# Pairing a minibinder with a strand of a META domain protein

An exposed β-strand poses a particular chemical problem. Its backbone offers hydrogen bonds that almost any partner strand could make, so recognition also depends on fitting the side chains around it. Here those side chains belonged to a META domain-containing protein from Rhodobacterales, and they mixed charged groups with nonpolar surfaces.

Target sequence: MRAAASLALALSLLSSVAMAGDLGPRLGPDGAWQVIELDGAEIAPSDNVVVSFNAGRISGNSGCNRFSGSYDLTRGLSFGGLAMTRMACPGRRGELEASFTAAMDRVNDWRFTDVEGAGTELQLLRDARPVLRALLQP

Starting minibinder, 63 residues: MYRLVVVLKDGKRLTVERPLKNIEEAEKFFRKYLEENKDNLLRGKGEMFDGETSKEPVSELEI

The two are predicted to dock like this:
């Protein structure tokens, strides 16, 4: 009885912490988010800007290099430094990578939106304003 | 999980979600959404719900 009561209390506390800290199941390992807008500029699927979230990790493609890193939810949302492969990309792909990296450095919060009939959109925010918008890939 | 439902100027309903633990933090977050997006809304108000299937709002927010 004491062990069961102690376990229930610990599970209750852990459940509270877990719910506060997660981006939610829709951002689990099966989902990748295709970026469609970055700082007001339209991003096409062919630009290959993609983010995925799994258990405290973020990964994907910046338009040029693959990246990975961690995210932290204690003050909304922030990313640690992103580790990237080091392919040199001239032109648009290099510009996309620079813009992506700068936008991610500014992120401090997030939300989902869903316009009836349009599907779920992930928005990464700086001070309540979207800096990145993405659609869940099928 | 809390969600805010608003009506856009074209009449479509938009749902905003943010996993937040308590109603006070949810209201704070969603009021800021209303303020930042009021030019896209038919009205400066929304209904806040607790959970995906709740039929009754737990709060009505207006700016």
């Amino acid at each position: 009885m004491r062990a069961a009561a102690s376990l229930a209390l610990a599970l209750s506390l852990l459940s509270s912490v877990a719910m506060a800290g997660d981006l939610g199941p829709r951002l689990g390992p099966d989902g990748a988010w295709q970026v469609i807008e970055l700082d007001g500029a339209e991003i096409a699927p062919s630009d290959n800007v993609v983010v995925s979230f799994n258990a405290g990790r973020i990964s994907g493609n910046s338009g040029c290099n693959r990246f990975s890193g961690s995210y932290d939810l204690t003050r909304g949302l922030s990313f640690g430094g992103l580790a990237m492969t080091r392919m040199a990309c001239p032109g648009r792909r290099g510009e996309l990578e620079a813009s992506f990296t700068a936008a991610m450095d500014r992120v401090n919060d997030w939300r989902f939106t869903d316009v009836e009939g349009a599907g779920t959109e992930l928005q990464l925010l700086r001070d309540a304003r979207p800096v990145l918008r993405a659609l869940l890939q099928p | 999980m809390y969600r805010l439902v608003v009506v856009l100027k074209d009449g479509k309903r938009l749902t905003v979600e943010r996993p937040l633990k308590n109603i006070e933090e949810a209201e704070k977050f969603f009021r800021k959404y209303l303020e930042e997006n009021k030019d896209n809304l038919l009205r400066g108000k929304g209904e806040m719900f607790d959970g995906e299937t709740s039929k009754e709002p737990v709060s009505e927010l207006e700016i």

All structures and outcomes described here came from calculation, not from laboratory measurement.

In the starting model, the binder's second strand ran antiparallel to the target stretch from Asp109 to Glu116. The binder's first helix added contacts, with Phe29 and Tyr33 against target Arg111, Lys32 against target Ala128, and Glu36 in a salt bridge with target Arg129. Each candidate carried a single replacement and was compared with the reference, meaning the best design up to that point.

## The pairing strand at positions 14 and 18

The first candidate carried Leu14→Lys in the binder's second strand, where leucine had rested against target Thr113 and Val115. It was predicted to bind far worse, and no reliable complex emerged. Putting a charged amine against these methyl-bearing side chains probably cost hydration without supplying a partner for the charge.

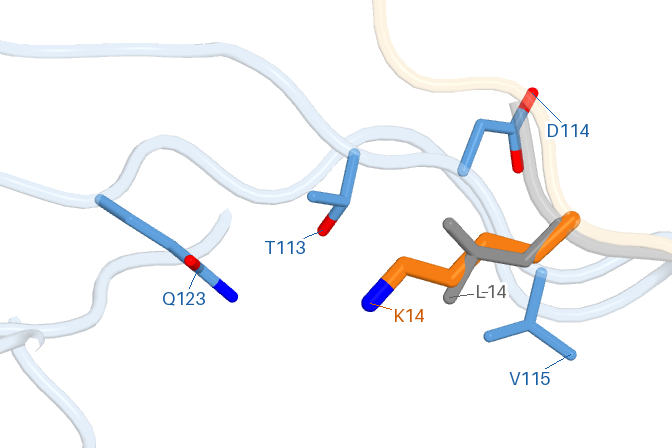
Leu14→Lys overlaid on the earlier pose near target Thr113, Asp114, Val115 and Gln123, with the old side chain in gray, the new one in orange and target residues in blue. Throughout, dashed lines are the polar contacts of just the one model drawn; the text goes by what most predictions agree on, which may be fewer bonds.

Farther along the strand, binder Arg18 formed a salt bridge with target Asp109, lay against Trp110 and hydrogen-bonded to its backbone. With Arg18→Tyr, the prediction was for far worse binding. The binder could not be placed with confidence, plausibly because a neutral ring cannot replace the charge pairing with Asp109.

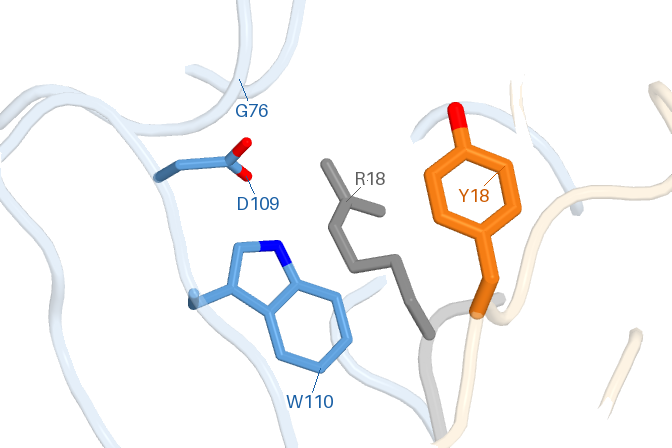
Arg18→Tyr overlaid on the earlier pose, with target Gly76, Asp109 and Trp110.

Leu14→Met exchanged the branched side chain touching target Thr113 and Val115 for an unbranched, sulfur-containing one. This candidate was also predicted to bind far worse, with no dependable pose. Since methionine is nonpolar too, leucine's shape may have mattered as well as its hydrophobicity.

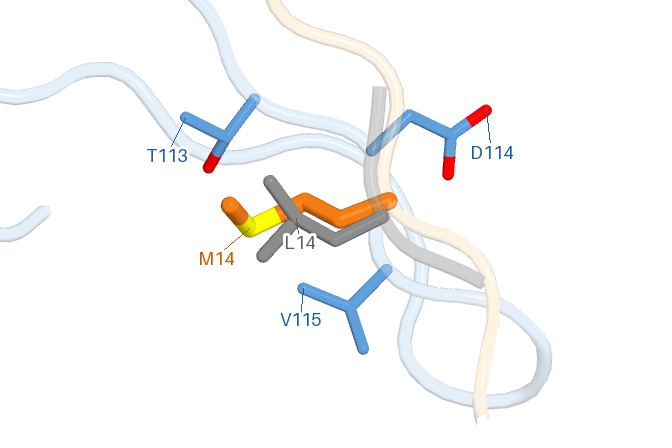
Leu14→Met beside target Thr113, Asp114 and Val115.

Arg18→Lys changed the group that engaged target Asp109 and Trp110 from a guanidinium to an amine. The candidate was predicted to bind better and became the reference. Lysine kept the salt bridge, the hydrogen bond to the Trp110 backbone and the packing against that residue. These unchanged contacts did not explain the gain, though a smaller cationic tip may have fitted more easily.

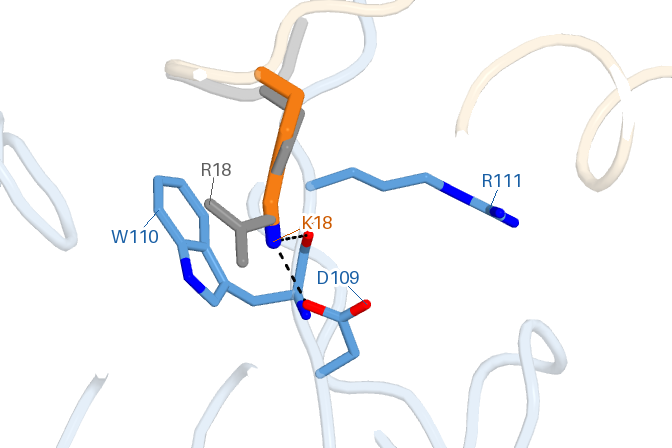
Arg18→Lys near target Asp109, Trp110 and Arg111, with the old binder overlaid on the new pose.

## The binder loop at position 55

On the Lys18 reference, Lys55→Ile altered a binder loop residue that had no persistent contact with the target. Predicted binding was worse. Isoleucine made no lasting contact either, so any cause was probably indirect, such as a change in the loop's conformation or the binder's net charge.

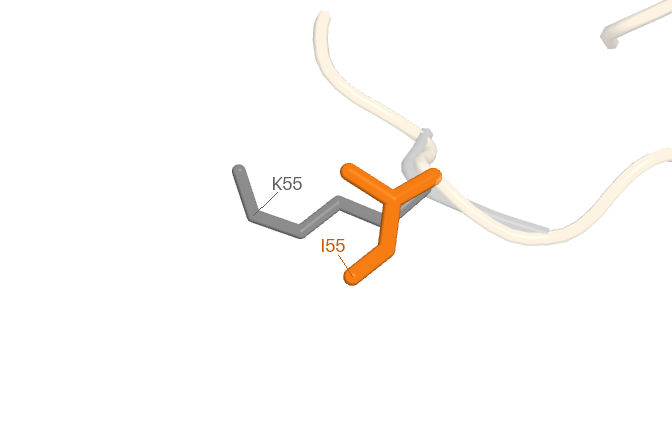
Lys55→Ile with the old binder overlaid on the new pose and no target residue near enough to draw.

## The pairing strand from position 13 to 16

Binder Val16 nestled against target Arg111 and Thr113, and Val16→Glu put a carboxylate in its place. The result was a candidate predicted to bind far worse, for which no trustworthy pose was found. Although an acid might seem a natural partner for arginine, valine probably served to cover the nonpolar parts of these residues, and it also favors strand geometry more than glutamate does.

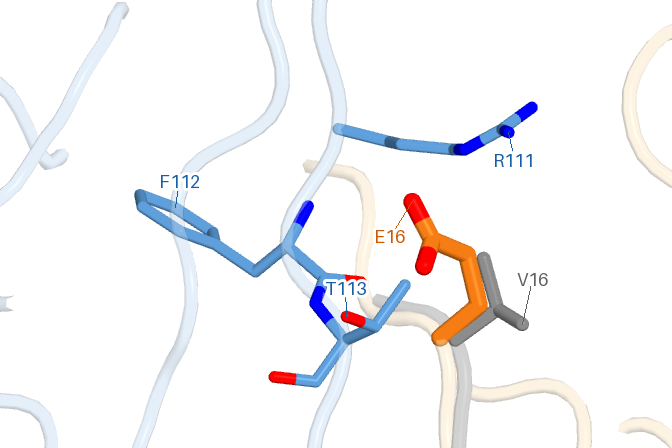
Val16→Glu overlaid on the earlier pose, with target Arg111, Phe112 and Thr113.

Thr15→Ala shortened a binder residue whose link to target Asp114 was a hydrogen bond between backbones. It was predicted to bind worse. That bond survived, and binder Leu14 even gained contact with Asp114. Threonine's β-branched side chain may have helped hold the strand extended, which alanine does less well.

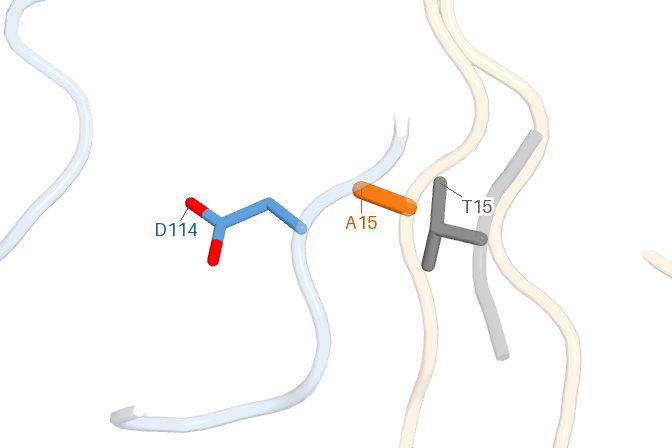
Thr15→Ala beside target Asp114.

Leu14→Met was then tried on the Lys18 reference, in which leucine touched only target Val115. Once more the candidate was predicted to bind far worse. This time a pose was obtained, with methionine reaching both Thr113 and Val115. Wider contact therefore did not mean better predicted binding, perhaps because the flexible chain fitted less snugly or supported the binder's own fold less well.

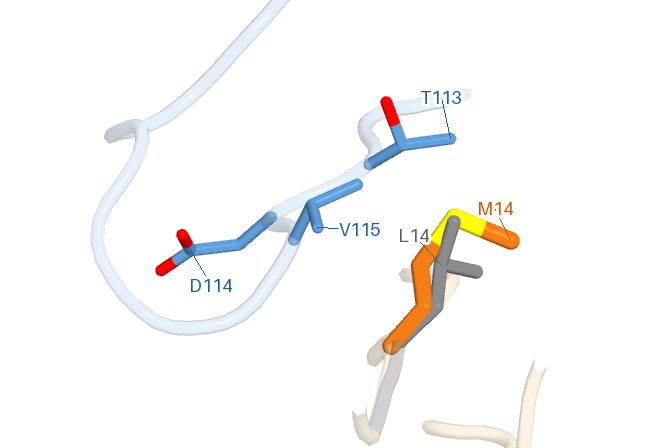
Leu14→Met near target Thr113, Asp114 and Val115, with the old binder overlaid on the new pose.

Arg13→Glu reversed the charge of a binder residue that paired with target Glu116 through the backbone. Far worse binding was predicted, and the complex had no well-defined arrangement. Repulsion between the glutamates was one possibility, but arginine had shown no salt bridge there, leaving the reason uncertain.

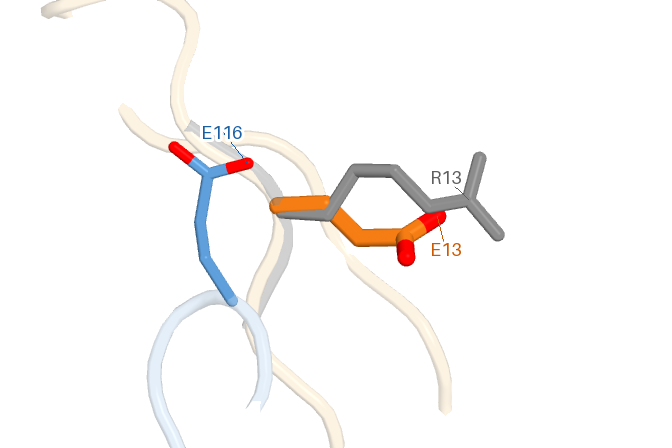
Arg13→Glu overlaid on the earlier pose beside target Glu116.

## The binder loop at position 53

Thr53→Val swapped a hydroxyl for a methyl group at a binder loop position with no stable target contact. The candidate was predicted to bind far worse and yielded no convincing pose. Interface contacts offered no explanation. The hydroxyl might have helped organize the loop within the binder.

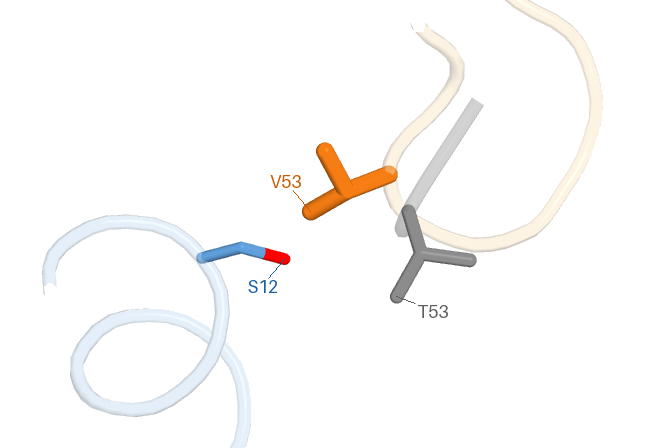
Thr53→Val overlaid on the earlier pose, with target Ser12.

## The pairing strand opposite target Asp109 to Glu116

Lys18→Thr put a short, neutral residue where the binder's lysine bridged to target Asp109 and met both Trp110 and its backbone. Binding was predicted to be far worse, with no secure placement of the binder. Together with the tyrosine result, this suggested that the position needed a positive charge on a long, flexible chain.

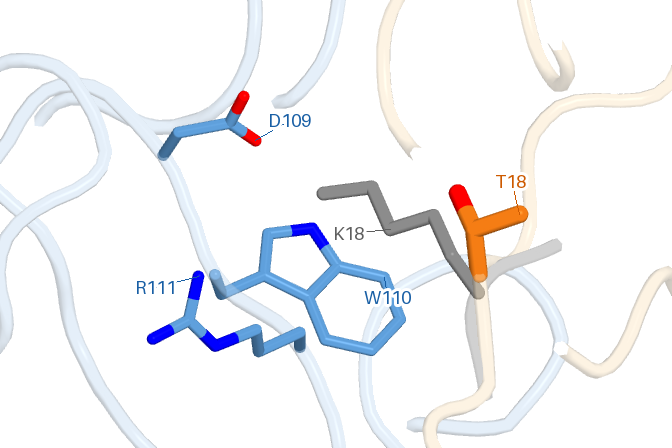
Lys18→Thr overlaid on the earlier pose, with target Asp109, Trp110 and Arg111.

Leu14→Trp introduced a large indole at the binder's contact with target Val115. This candidate was predicted to bind far worse, and its pose remained unresolved. The ring may have been too bulky. Lysine, methionine and tryptophan all lack leucine's compact, branched shape, which pointed to a close steric requirement.

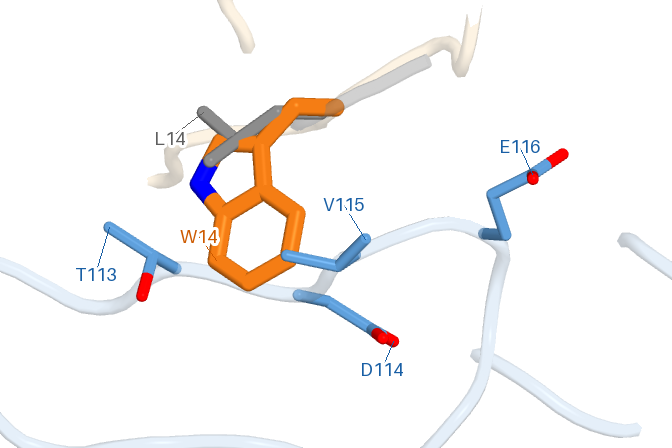
Leu14→Trp overlaid on the earlier pose, with target Thr113, Asp114, Val115 and Glu116.

Arg13→Tyr placed an aromatic side chain on the binder residue whose backbone bonded to target Glu116. The calculation again predicted far worse binding and gave no credible complex. Tyrosine is neutral and generally comfortable in strands, so charge repulsion alone could not account for the sensitivity of this position.

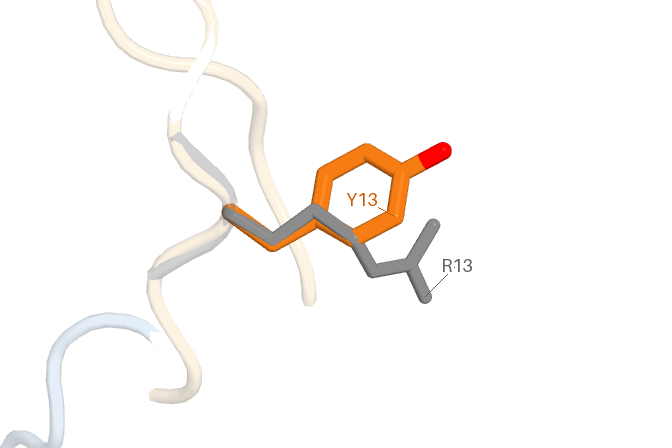
Arg13→Tyr overlaid on the earlier pose, with no target residue near enough to draw.

In the reference, binder Glu17 made a salt bridge with target Arg26 and a backbone hydrogen bond with Phe112. Glu17→Gln kept the side chain's length and removed its charge. Predicted to bind better, this candidate became the reference, carrying Lys18 forward with Gln17. The salt bridge disappeared, the backbone bond remained, and glutamine packed against Phe112. A neutral amide is easier to shield from water than a carboxylate, which may have outweighed the lost ion pair.

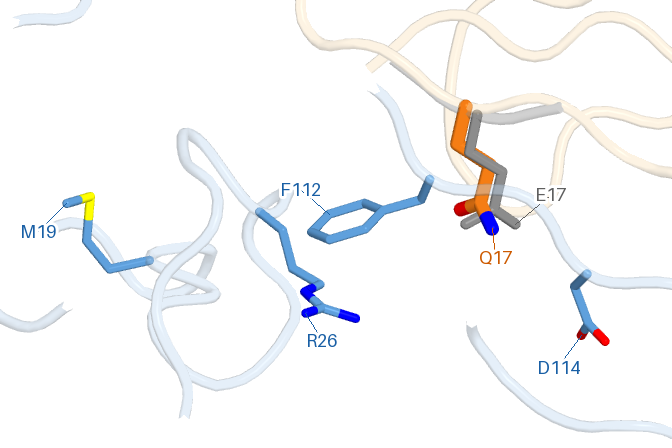
Glu17→Gln among target Met19, Arg26, Phe112 and Asp114.

On the Gln17 and Lys18 reference, Arg13→Asn put a short amide at the binder position backbone-paired with target Glu116. It was predicted to bind far worse. Asparagine retained the backbone bond, so the contacts left the loss unexplained. Every replacement here had removed a long, positively charged side chain, which may have provided general attraction to the acidic residues nearby or stabilized the binder's own sheet.

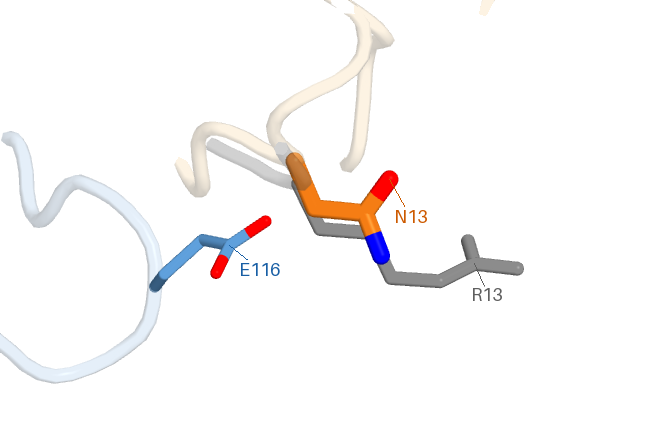
Arg13→Asn beside target Glu116.

Val16→Ser set a small hydroxyl-bearing residue where the binder's valine had covered target Arg111 and Thr113. For this candidate, far worse binding was predicted, and no pose could be trusted. Serine and glutamate differ in size and charge, so their shared loss of a nonpolar, β-branched side chain was the likeliest common cause.

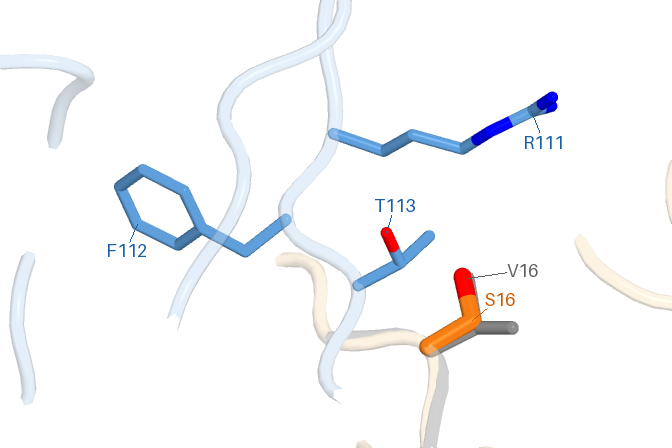
Val16→Ser overlaid on the earlier pose, with target Arg111, Phe112 and Thr113.

## The whole interface

The best design overall combined Arg18→Lys and Glu17→Gln. It was predicted to bind far better than the starting minibinder, and its interface was modelled with confidence.

Final sequence: MYRLVVVLKDGKRLTVQKPLKNIEEAEKFFRKYLEENKDNLLRGKGEMFDGETSKEPVSELEI

The strand pairing and the helix contacts persisted. Binder Met1 now touched target Arg26, and binder Pro19 reached Leu27 as well as Trp110, while the starting contact between binder Lys21 and target Ala20 was gone.

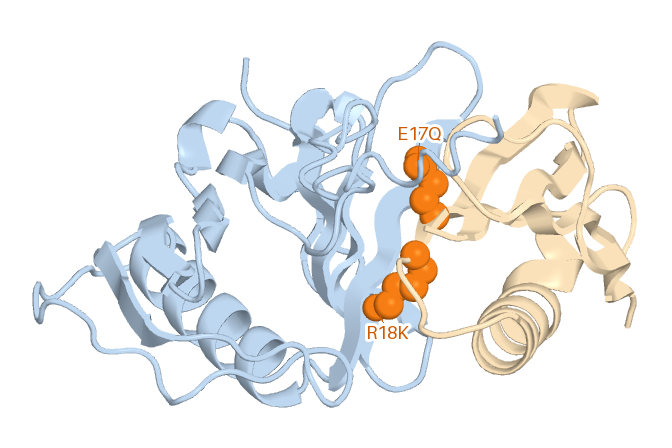
The final complex, with the target in pale blue, the binder in pale orange and the side chains changed from the start as orange spheres.

## What the target asks of a binder

The predictions favored a strand whose backbone at binder positions 13, 15 and 17 paired with target Glu116, Asp114 and Phe112. Between these, they favored branched, nonpolar side chains: Leu14 against target Val115, and Val16 against target Arg111 and Thr113. Binder position 18 called for a long cation to meet target Asp109 and Trp110, with lysine preferred to arginine. At position 17, neutral glutamine was preferred to glutamate despite the salt bridge available with target Arg26. Binder Leu8, Lys12, Phe29, Lys32, Tyr33 and Glu36 also lined the interface, but were never varied.

The changes to avoid, according to the predictions, were a charged, unbranched or bulky side chain at binder position 14, a polar one at 16, and a neutral one at 18. The predictions also favored keeping binder Arg13 and Thr15, although their contacts ran through the backbone, and keeping loop residues Thr53 and Lys55 polar, although neither held on to the target.